Mutating a minibinder against a DUF5678 protein

The target is a DUF5678 domain-containing protein from Oscillatoriales.

Target sequence: MSYNTPEDFINAADQELMRQDWKAAWKVATEGLQHFPDHAELQKYAYILAPPKVTSVNRGGHPEIRANREWLQKHRAEYRGRWVGIKNGDLLAVGNSHDEIIAQVGSVKNTGILVTKVY

Starting binder sequence: SEELVDELWFFAYEILNNIDDFSEEQRDKAFKLVSPYEDAEEMSEEEYEEVYQGLILVLLKNN

Co-folded model of the target and the binder:
């Protein structure tokens, strides 16, 4: 195998990205993680390139995400240009930056909270 | 298809919420790629692939 460093796997994954073969890029990145399980860049590649989590276990679409989209559609004129934190279609926070929303709602990892600017 | 719009939003939300080290610039670029589809009822496979490629480049390569 010509892949002896984390960078070797990243370069190979980048080549697959250039070919627009997202599945092959993901497979290269996950193989790299088998050799270098704590490497942050490989972890990021594997996470971002992963097949949609719900493709094989579709849970009837994404009702939480649809509720948030509906909130944005309904309220865009009121909040345009500002940042919001919303969850299941409910407004939790309003601010002038991503960091201001985080300061109001805390960490959003695994919470279902969408933090976005209103366009 | 309508499912592709939902998958695009799910992808963007999961990535942006669960990875902490994106810069404000990366976040802004990513949301600008997704926001035109906020009102869309559907998107083509070509549109989805184009936006997906843009997101990958912004988030992995800071482009």
């Amino acid at each position: 195998m010509s892949y002896n460093t984390p960078e070797d796997f990243i370069n190979a994954a980048d080549q697959e990205l250039m070919r627009q073969d997202w599945k092959a890029a993901w497979k290269v990145a996950t193989e790299g993680l088998q050799h270098f399980p704590d490497h942050a860049e490989l972890q990021k590649y594997a996470y971002i390139l992963a097949p949609p989590k719900v493709t094989s276990v579709n849970r009837g679409g994404h009702p939480e995400i649809r509720a948030n989209r509906e909130w944005l559609q309904k309220h865009r004129a009121e909040y345009r240009g500002r940042w919001v934190g919303i969850k299941n279609g409910d407004l939790l926070a309003v601010g002038n930056s991503h960091d201001e929303i985080i300061a109001q709602v805390g960490s959003v990892k695994n919470t279902g909270i969408l933090v976005t600017k209103v366009y | 298809s309508e499912e592709l719009v939902d998958e695009l939003w799910f992808f963007a939300y999961e990535i942006l919420n669960n990875i902490d080290d994106f810069s404000e610039e990366q976040r802004d670029k990513a949301f600008k790629l997704v926001s035109p589809y906020e009102d869309a009822e559907e998107m083509s496979e070509e549109e989805y692939e184009e936006v997906y490629q843009g997101l990958i480049l912004v988030l992995l390569k800071n482009n």

All structures and binding effects described here come from computer prediction, not laboratory testing.

1. Problem: Suppose D39E were introduced into the starting binder, the first working design. What would happen to its predicted binding? Solution: Probably little change at all. In a binder loop, D39 rests against target Q73 and forms a salt bridge with target R76. The longer glutamate keeps the Q73 contact but loses the bridge, which suggests that this charge pair is dispensable. The mutation is not kept.

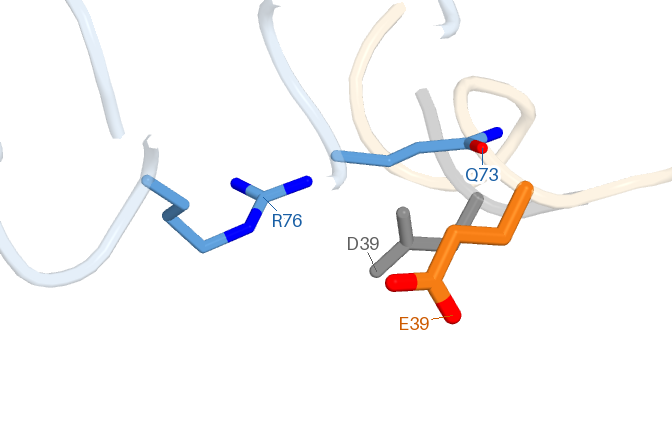
Binder mutation D39E is shown with the old side chain in gray, the new one in orange, and target Q73 and R76 in blue. Only one of the repeated predictions is pictured each time, with dashes for its possible hydrogen bonds; some don't hold up in repeat predictions, and the text doesn't count them.

2. Problem: In which direction does W9Y/N17V push predicted binding? Solution: Nowhere; it stays about level. In the binder's first helix, the smaller Y9 keeps tryptophan's contact with target R69 but not with I65. Binder N17 hydrogen-bonds to the backbone of target I113, which a valine side chain cannot do, and V17 only grazes that loop. The contacts do not explain why these losses are tolerated. Neither mutation is kept.

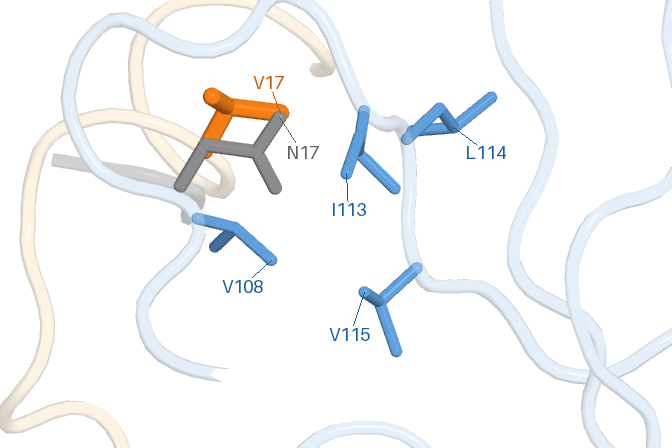
Binder mutation N17V is shown beside target V108, I113, L114 and V115.

3. Problem: Is E2D/N17Y likely to harm binding? Solution: No, it is predicted to be neutral. Shortening E2, near the binder's N-terminus, removes its salt bridge with target R66. The bulky Y17 gives up the hydrogen bond to target I113 and merely brushes target V108 and V115. Neither original interaction seems essential here, and the working design stays the same.

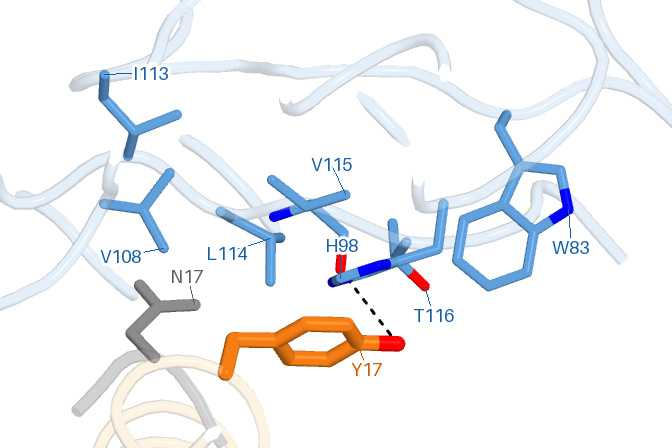
Binder mutation N17Y is shown among target residues including V108, I113 and V115.

4. Problem: Does N17R/N18G undermine what the working design already does well? Solution: No, it keeps pace in the prediction. Binder R17 lies against target G112 in place of V108 and I113. Next along the first helix, glycine has no side chain to replace the hydrogen bond from binder N18 to target Y47. New contacts elsewhere, including binder W9 with target L72, may compensate. The pair is not adopted.

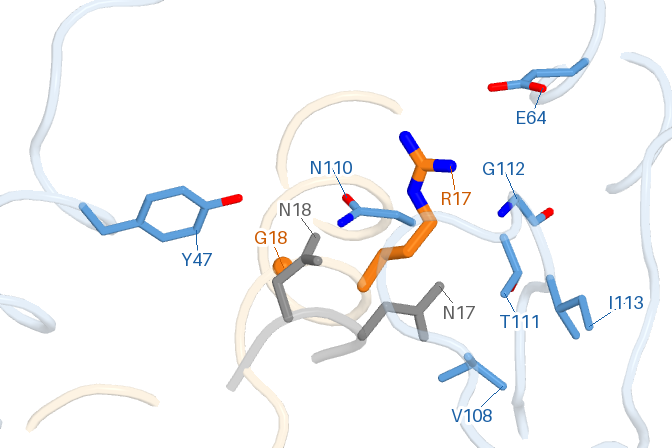
Binder mutations N17R/N18G are shown with target residues including Y47, V108, G112 and I113.

5. Problem: Is F10H/D20Q a gain-of-affinity change? Solution: No, predicted affinity is essentially unchanged. In the binder's first helix, H10 sits against target H62 and I65 as phenylalanine does, so one flat ring apparently stands in for another. In the following loop, neutral Q20 loses the salt bridge that D20 makes with target K109. Neither mutation is retained.

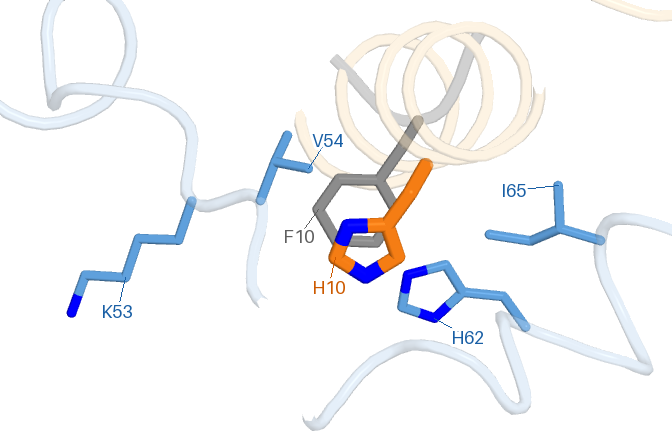
Binder mutation F10H is shown near target K53, V54, H62 and I65.

6. Problem: Suppose the binder carried F10W/D28N. How would its predicted binding respond? Solution: Probably hardly at all. The larger W10 keeps contact with target I65 but loses H62. In the binder's second helix, N28 preserves aspartate's hydrogen bond to target Y119 and adds one involving the backbone. An amide seems able to do the acid's job here, but the pair offers no advantage and is set aside.

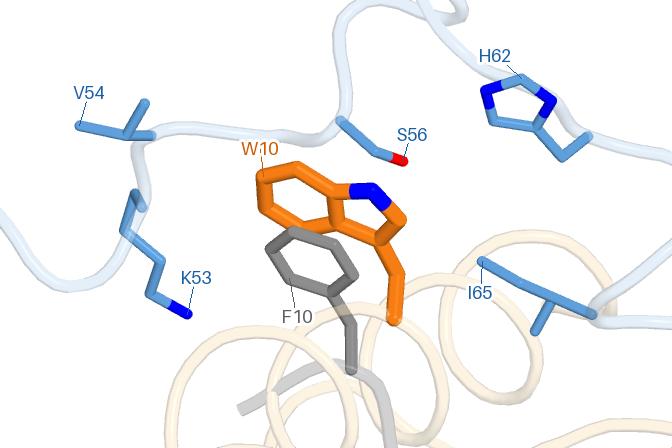
Binder mutation F10W is shown with target residues including H62 and I65.

7. Problem: Which way does Y13Q move predicted binding? Solution: Upward, by a large margin. In the binder's first helix, Y13 touches target I65 and L114, whereas Q13 touches I113 and L114. Earlier in that helix, binder V5 gains contact with target R69, and binder D6 with target I65 and R66. Replacing a bulky ring with a slender, flexible amide plausibly lets the helix settle closer. Y13Q enters the working design.

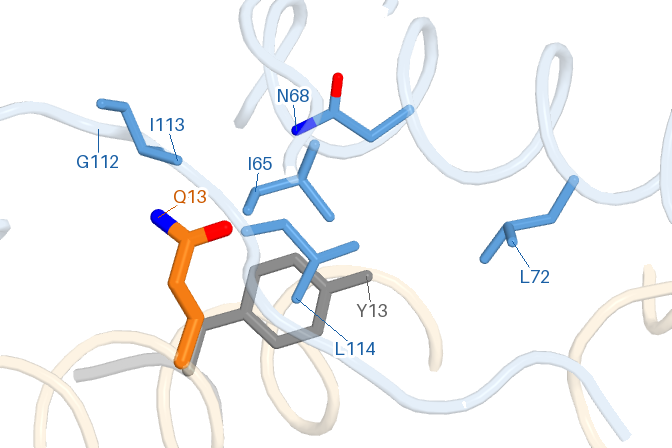
Binder mutation Y13Q is shown among target residues including I65, I113 and L114.

8. Problem: Is D20G/E24D likely to be harmful to binding? Solution: Yes, it is predicted to be harmful. Binder G20 loses the salt bridge to target K109. In the working design's second helix, E24 hydrogen-bonds to target W83 and the backbone of H98, and lies against W83 and S97. The shorter D24 retains only the packing with W83. Since design 5 tolerates losing the K109 bridge, lost reach at position 24 is a likely cause, though glycine's flexibility could contribute. Both mutations are dropped.

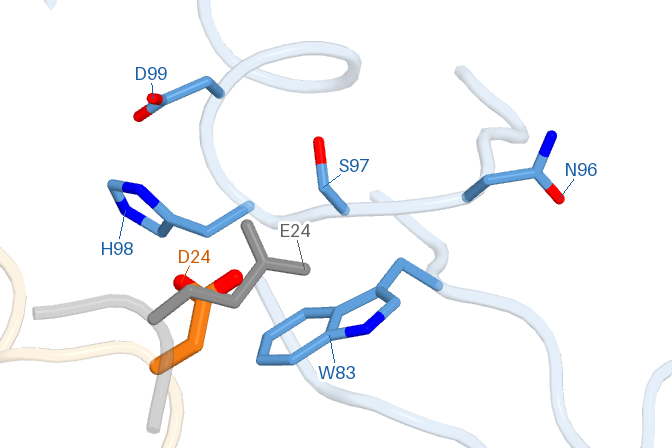
Binder mutation E24D is shown with target residues including W83, S97, H98 and D99.

9. Problem: Does L60M undercut the working design's predicted hold on the target? Solution: Yes, it weakens it. From the binder's third helix, L60 nestles among target K44, Y45, I48 and L49. Methionine keeps only Y45 and I48, and neighboring binder K61 loses its salt bridge with target D14. Leucine and methionine are both hydrophobic, so leucine's branched shape probably matters. L60 stays.

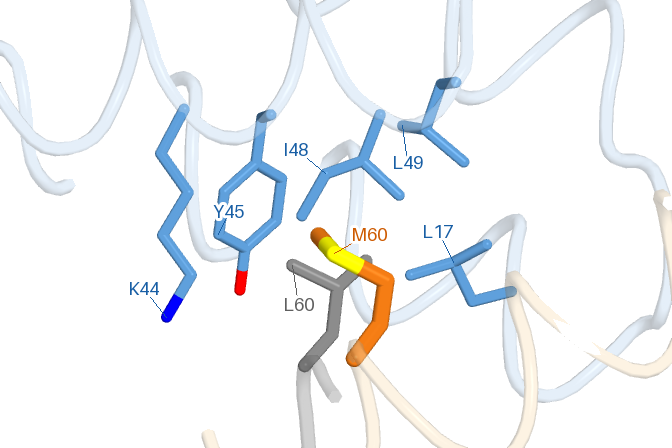
Binder mutation L60M is shown against target L17, K44, Y45, I48 and L49.

10. Problem: Does N17R/F31D bring a gain in affinity? Solution: No, predicted affinity falls sharply. Binder R17 trades hydrogen bonds to the backbone of target V108 and I113 for a salt bridge with E64 and contact with G112. In the binder's second helix, F31 covers target L114, T116 and Y119, while D31 reaches only Y119. N17R is tolerated in design 4, so suspicion falls on placing a charge against this partly nonpolar patch, although neither mutation is tested alone. The pair is discarded.

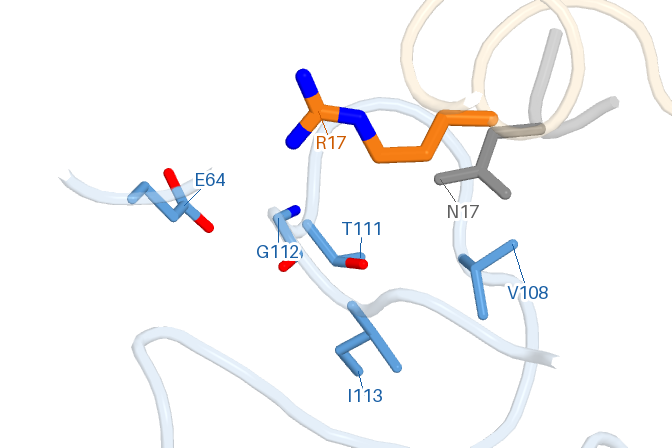
Binder mutation N17R is shown near target E64, V108, T111, G112 and I113.

11. Problem: Suppose F31A/K32R were introduced. What would become of predicted binding? Solution: It would likely improve. Binder A31 gives up the ring's contacts and touches target K117, while binder R32 lies against target Y119 as lysine does. Binder D28 gains a salt bridge with target K117 and binder E24 now presses against target H98, although binder N18 loses its hydrogen bond to target Y47. A smaller residue at 31 may let the second helix seat better, but the credit cannot be divided. Both mutations join Y13Q in the working design.

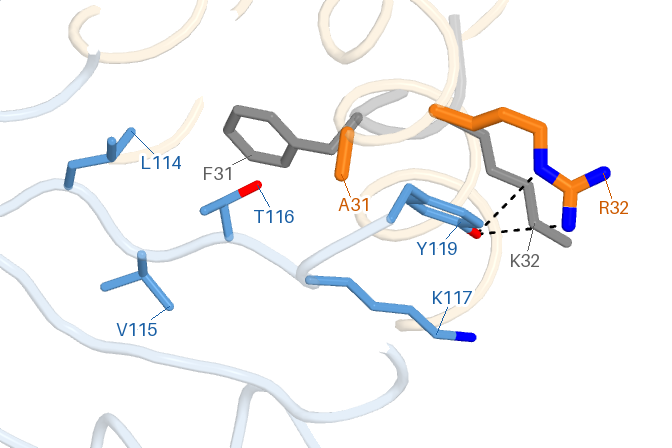
Binder mutations F31A/K32R are shown with target residues including L114, T116, K117 and Y119.

12. Problem: In which direction does E2T shift predicted binding? Solution: Neither way; it stays roughly put. Threonine is short and uncharged, so the salt bridge from binder E2 to target R66 gives way to a glancing contact. As in design 3, this bridge seems to add little, perhaps because it lies so near the chain's end. E2 is retained.

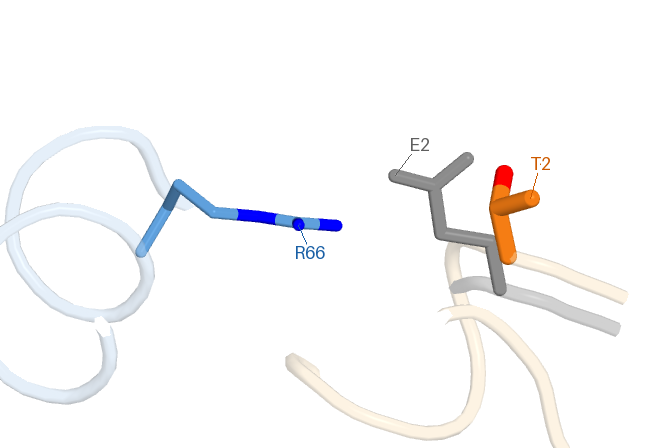
Binder mutation E2T is shown beside target R66.

13. Problem: Is L60N likely to damage binding? Solution: Yes, binding is expected to suffer. Asparagine loses the binder leucine's contacts with target K44, Y45, I48 and L49, and only skims target L17. Binder L57 also parts from target W22. A polar amide is presumably a poor partner for this largely hydrophobic surface, despite being near leucine in size. The working design keeps L60.

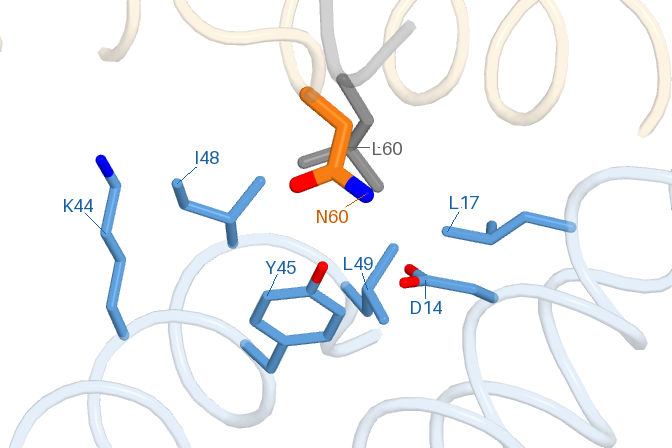
Binder mutation L60N is shown with target D14, L17, K44, Y45, I48 and L49.

14. Problem: Does F22A/K61A undermine the working design's strengths? Solution: Yes, the prediction is that it does. Binder F22 reaches from a loop to target K44 and I48, and binder K61, in the third helix, pairs with the opposite charge of target D14. Neither alanine maintains contact with the target. The lost aromatic packing, the lost salt bridge or both could be responsible. Neither mutation is carried forward.

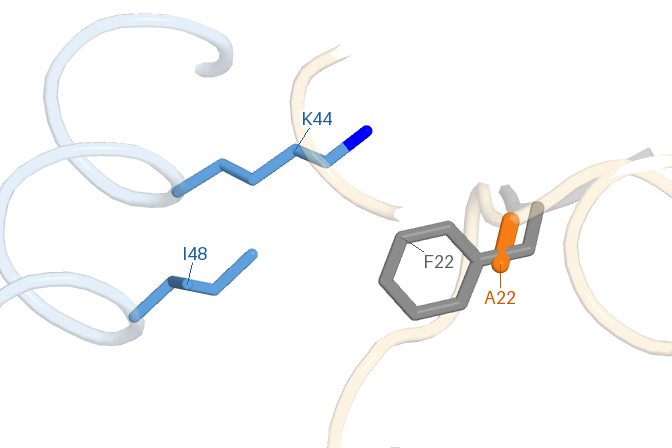
Binder mutation F22A is shown next to target K44 and I48.

15. Problem: Is E2Y/D28E an affinity-raising pair? Solution: No, computed affinity is about the same. Binder Y2 replaces the salt bridge to target R66 with a hydrogen bond and packing. Binder E28 keeps the bridge to target K117, bonds to Y119 through the backbone and extends to W83. These look like exchanges of comparable interactions, and the working design is unchanged.

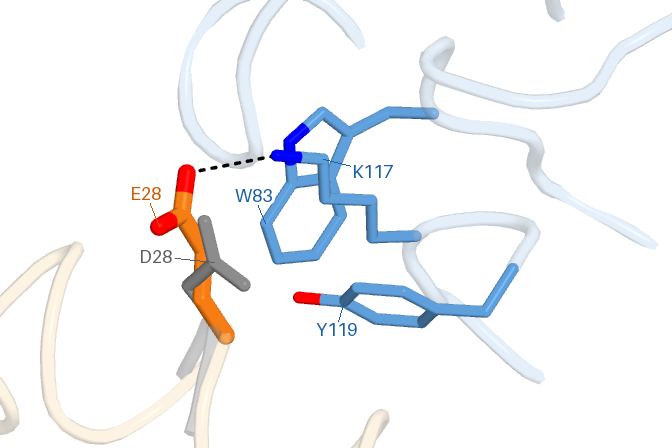
Binder mutation D28E is shown with target W83, K117 and Y119.

16. Problem: Suppose W9F/E24D were made in the binder. What would happen to predicted binding? Solution: It would probably weaken. Binder W9 spans target I65, R69, L72 and L114, whereas F9 meets only R69. Binder D24 loses the hydrogen bonds to target W83 and H98 yet stays near the negative charge of target D99. The parallel with design 8 points toward E24D, without isolating it. The pair is rejected.

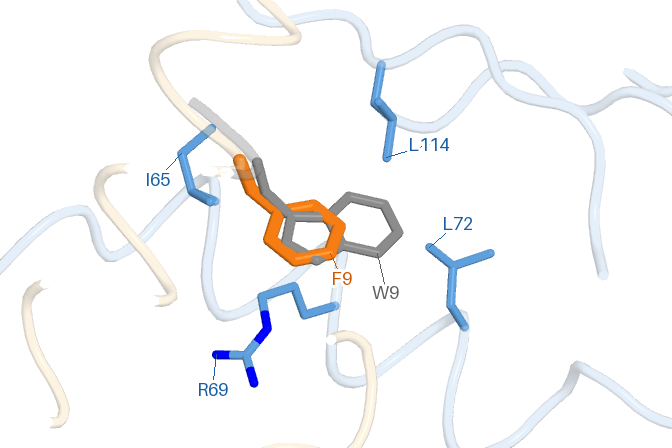
Binder mutation W9F is shown among target I65, R69, L72 and L114.

17. Problem: Where does Y37D/I56A send predicted binding? Solution: Steeply downward. In a binder loop, Y37 makes a backbone hydrogen bond with target R69, which D37 loses while only grazing target Q73 and R76. In the binder's third helix, I56 fits against target W22, I48 and L49, but alanine reaches only W22. Reduced hydrophobic packing and a displaced loop may both matter, and the binder's first helix loses some contacts too. Both mutations are left behind.

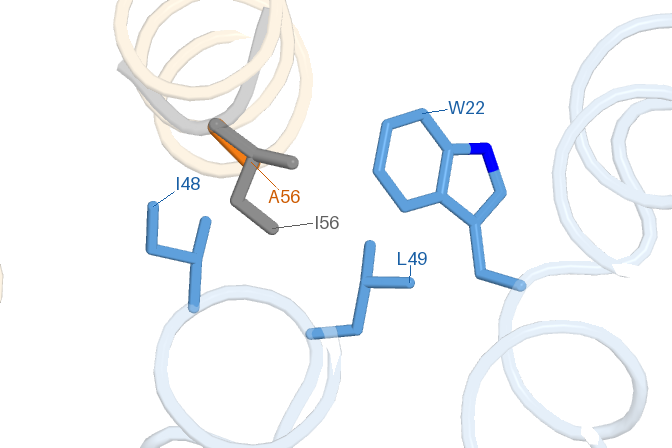
Binder mutation I56A is shown against target W22, I48 and L49.

18. Problem: Is A31E/S35N likely to hurt binding? Solution: Yes, the predicted harm is large. In the binder's second helix, E31 exchanges alanine's contact with target K117 for contacts with T116 and Y119, including a hydrogen bond to T116. Binder N35 touches target Y119 as serine does. Farther off, binder D6 loses contact with target H62 and I65. Together with design 10, this suggests that an acid is poorly accommodated at 31, though S35N may share the blame. Neither is kept.

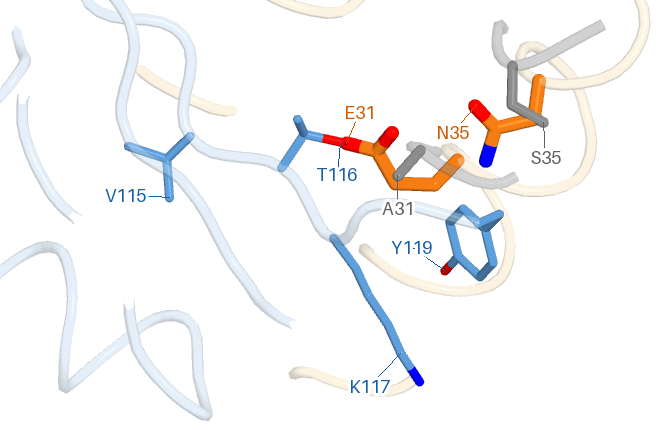
Binder mutations A31E/S35N are shown beside target V115, T116, K117 and Y119.

19. Problem: Does V5P/W9F undermine what the working design does well? Solution: No, it builds on it, and predicted binding improves. Binder V5 rests on target R69, which P5 only brushes. Binder F9 keeps target R69 but gives up I65, L72 and L114. These contacts do not explain the gain. Proline may favor a useful shape near the start of the first helix, but neither mutation is tested alone. Both enter the working design.

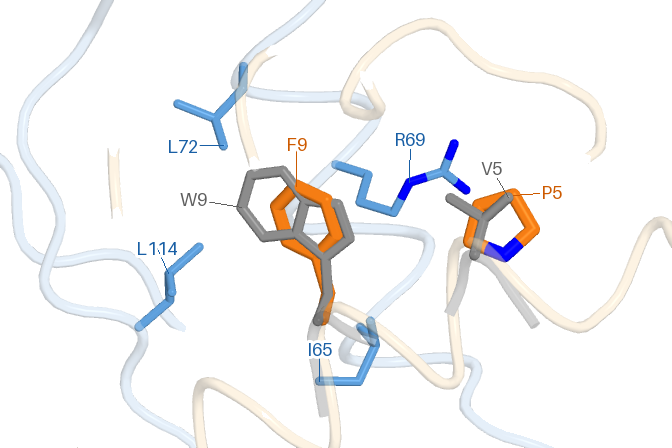
Binder mutations V5P/W9F are shown with target I65, R69, L72 and L114.

The best design overall carries V5P/W9F/Y13Q/F31A/K32R. It is predicted to bind far better than the starting binder, and its interface is modelled with confidence.

Final binder sequence: SEELPDELFFFAQEILNNIDDFSEEQRDKAARLVSPYEDAEEMSEEEYEEVYQGLILVLLKNN

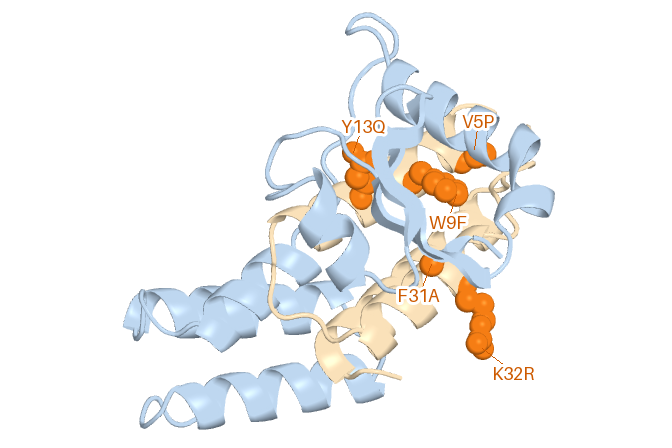
The final complex is shown with the target in pale blue, the binder in pale orange and the side chains of V5P/W9F/Y13Q/F31A/K32R as orange spheres.

In the binder's first helix, the predictions favor slender glutamine over tyrosine at 13, the only gain traced to a single mutation. Around it, binder D6 pairs with target R66 and R69, and rings at binder positions 9 and 10 cover target R69, H62 and I65. Binder P5 and F9 are favored as a pair. Binder positions 2, 17, 18, 20 and 39 each tolerate losing a polar interaction in at least one design, so they appear less demanding.

In the binder's second helix, the predictions favor glutamate at 24, long enough to hydrogen-bond to target W83 and H98, and a small alanine at 31 together with R32. An acid of either length at 28 can pair with target K117.

In the binder's third helix, they favor branched hydrophobic side chains, most clearly L60 and probably I56, against the target surface formed by W22, Y45, I48 and L49. Binder F22, Y37 and K61 also seem worth preserving, though the evidence comes from paired mutations.

The changes to avoid, according to the predictions, are methionine or asparagine at binder position 60 and, less certainly, an acid at 31, a shortened acid at 24, and alanine in place of the hydrophobic residues at 22 and 56.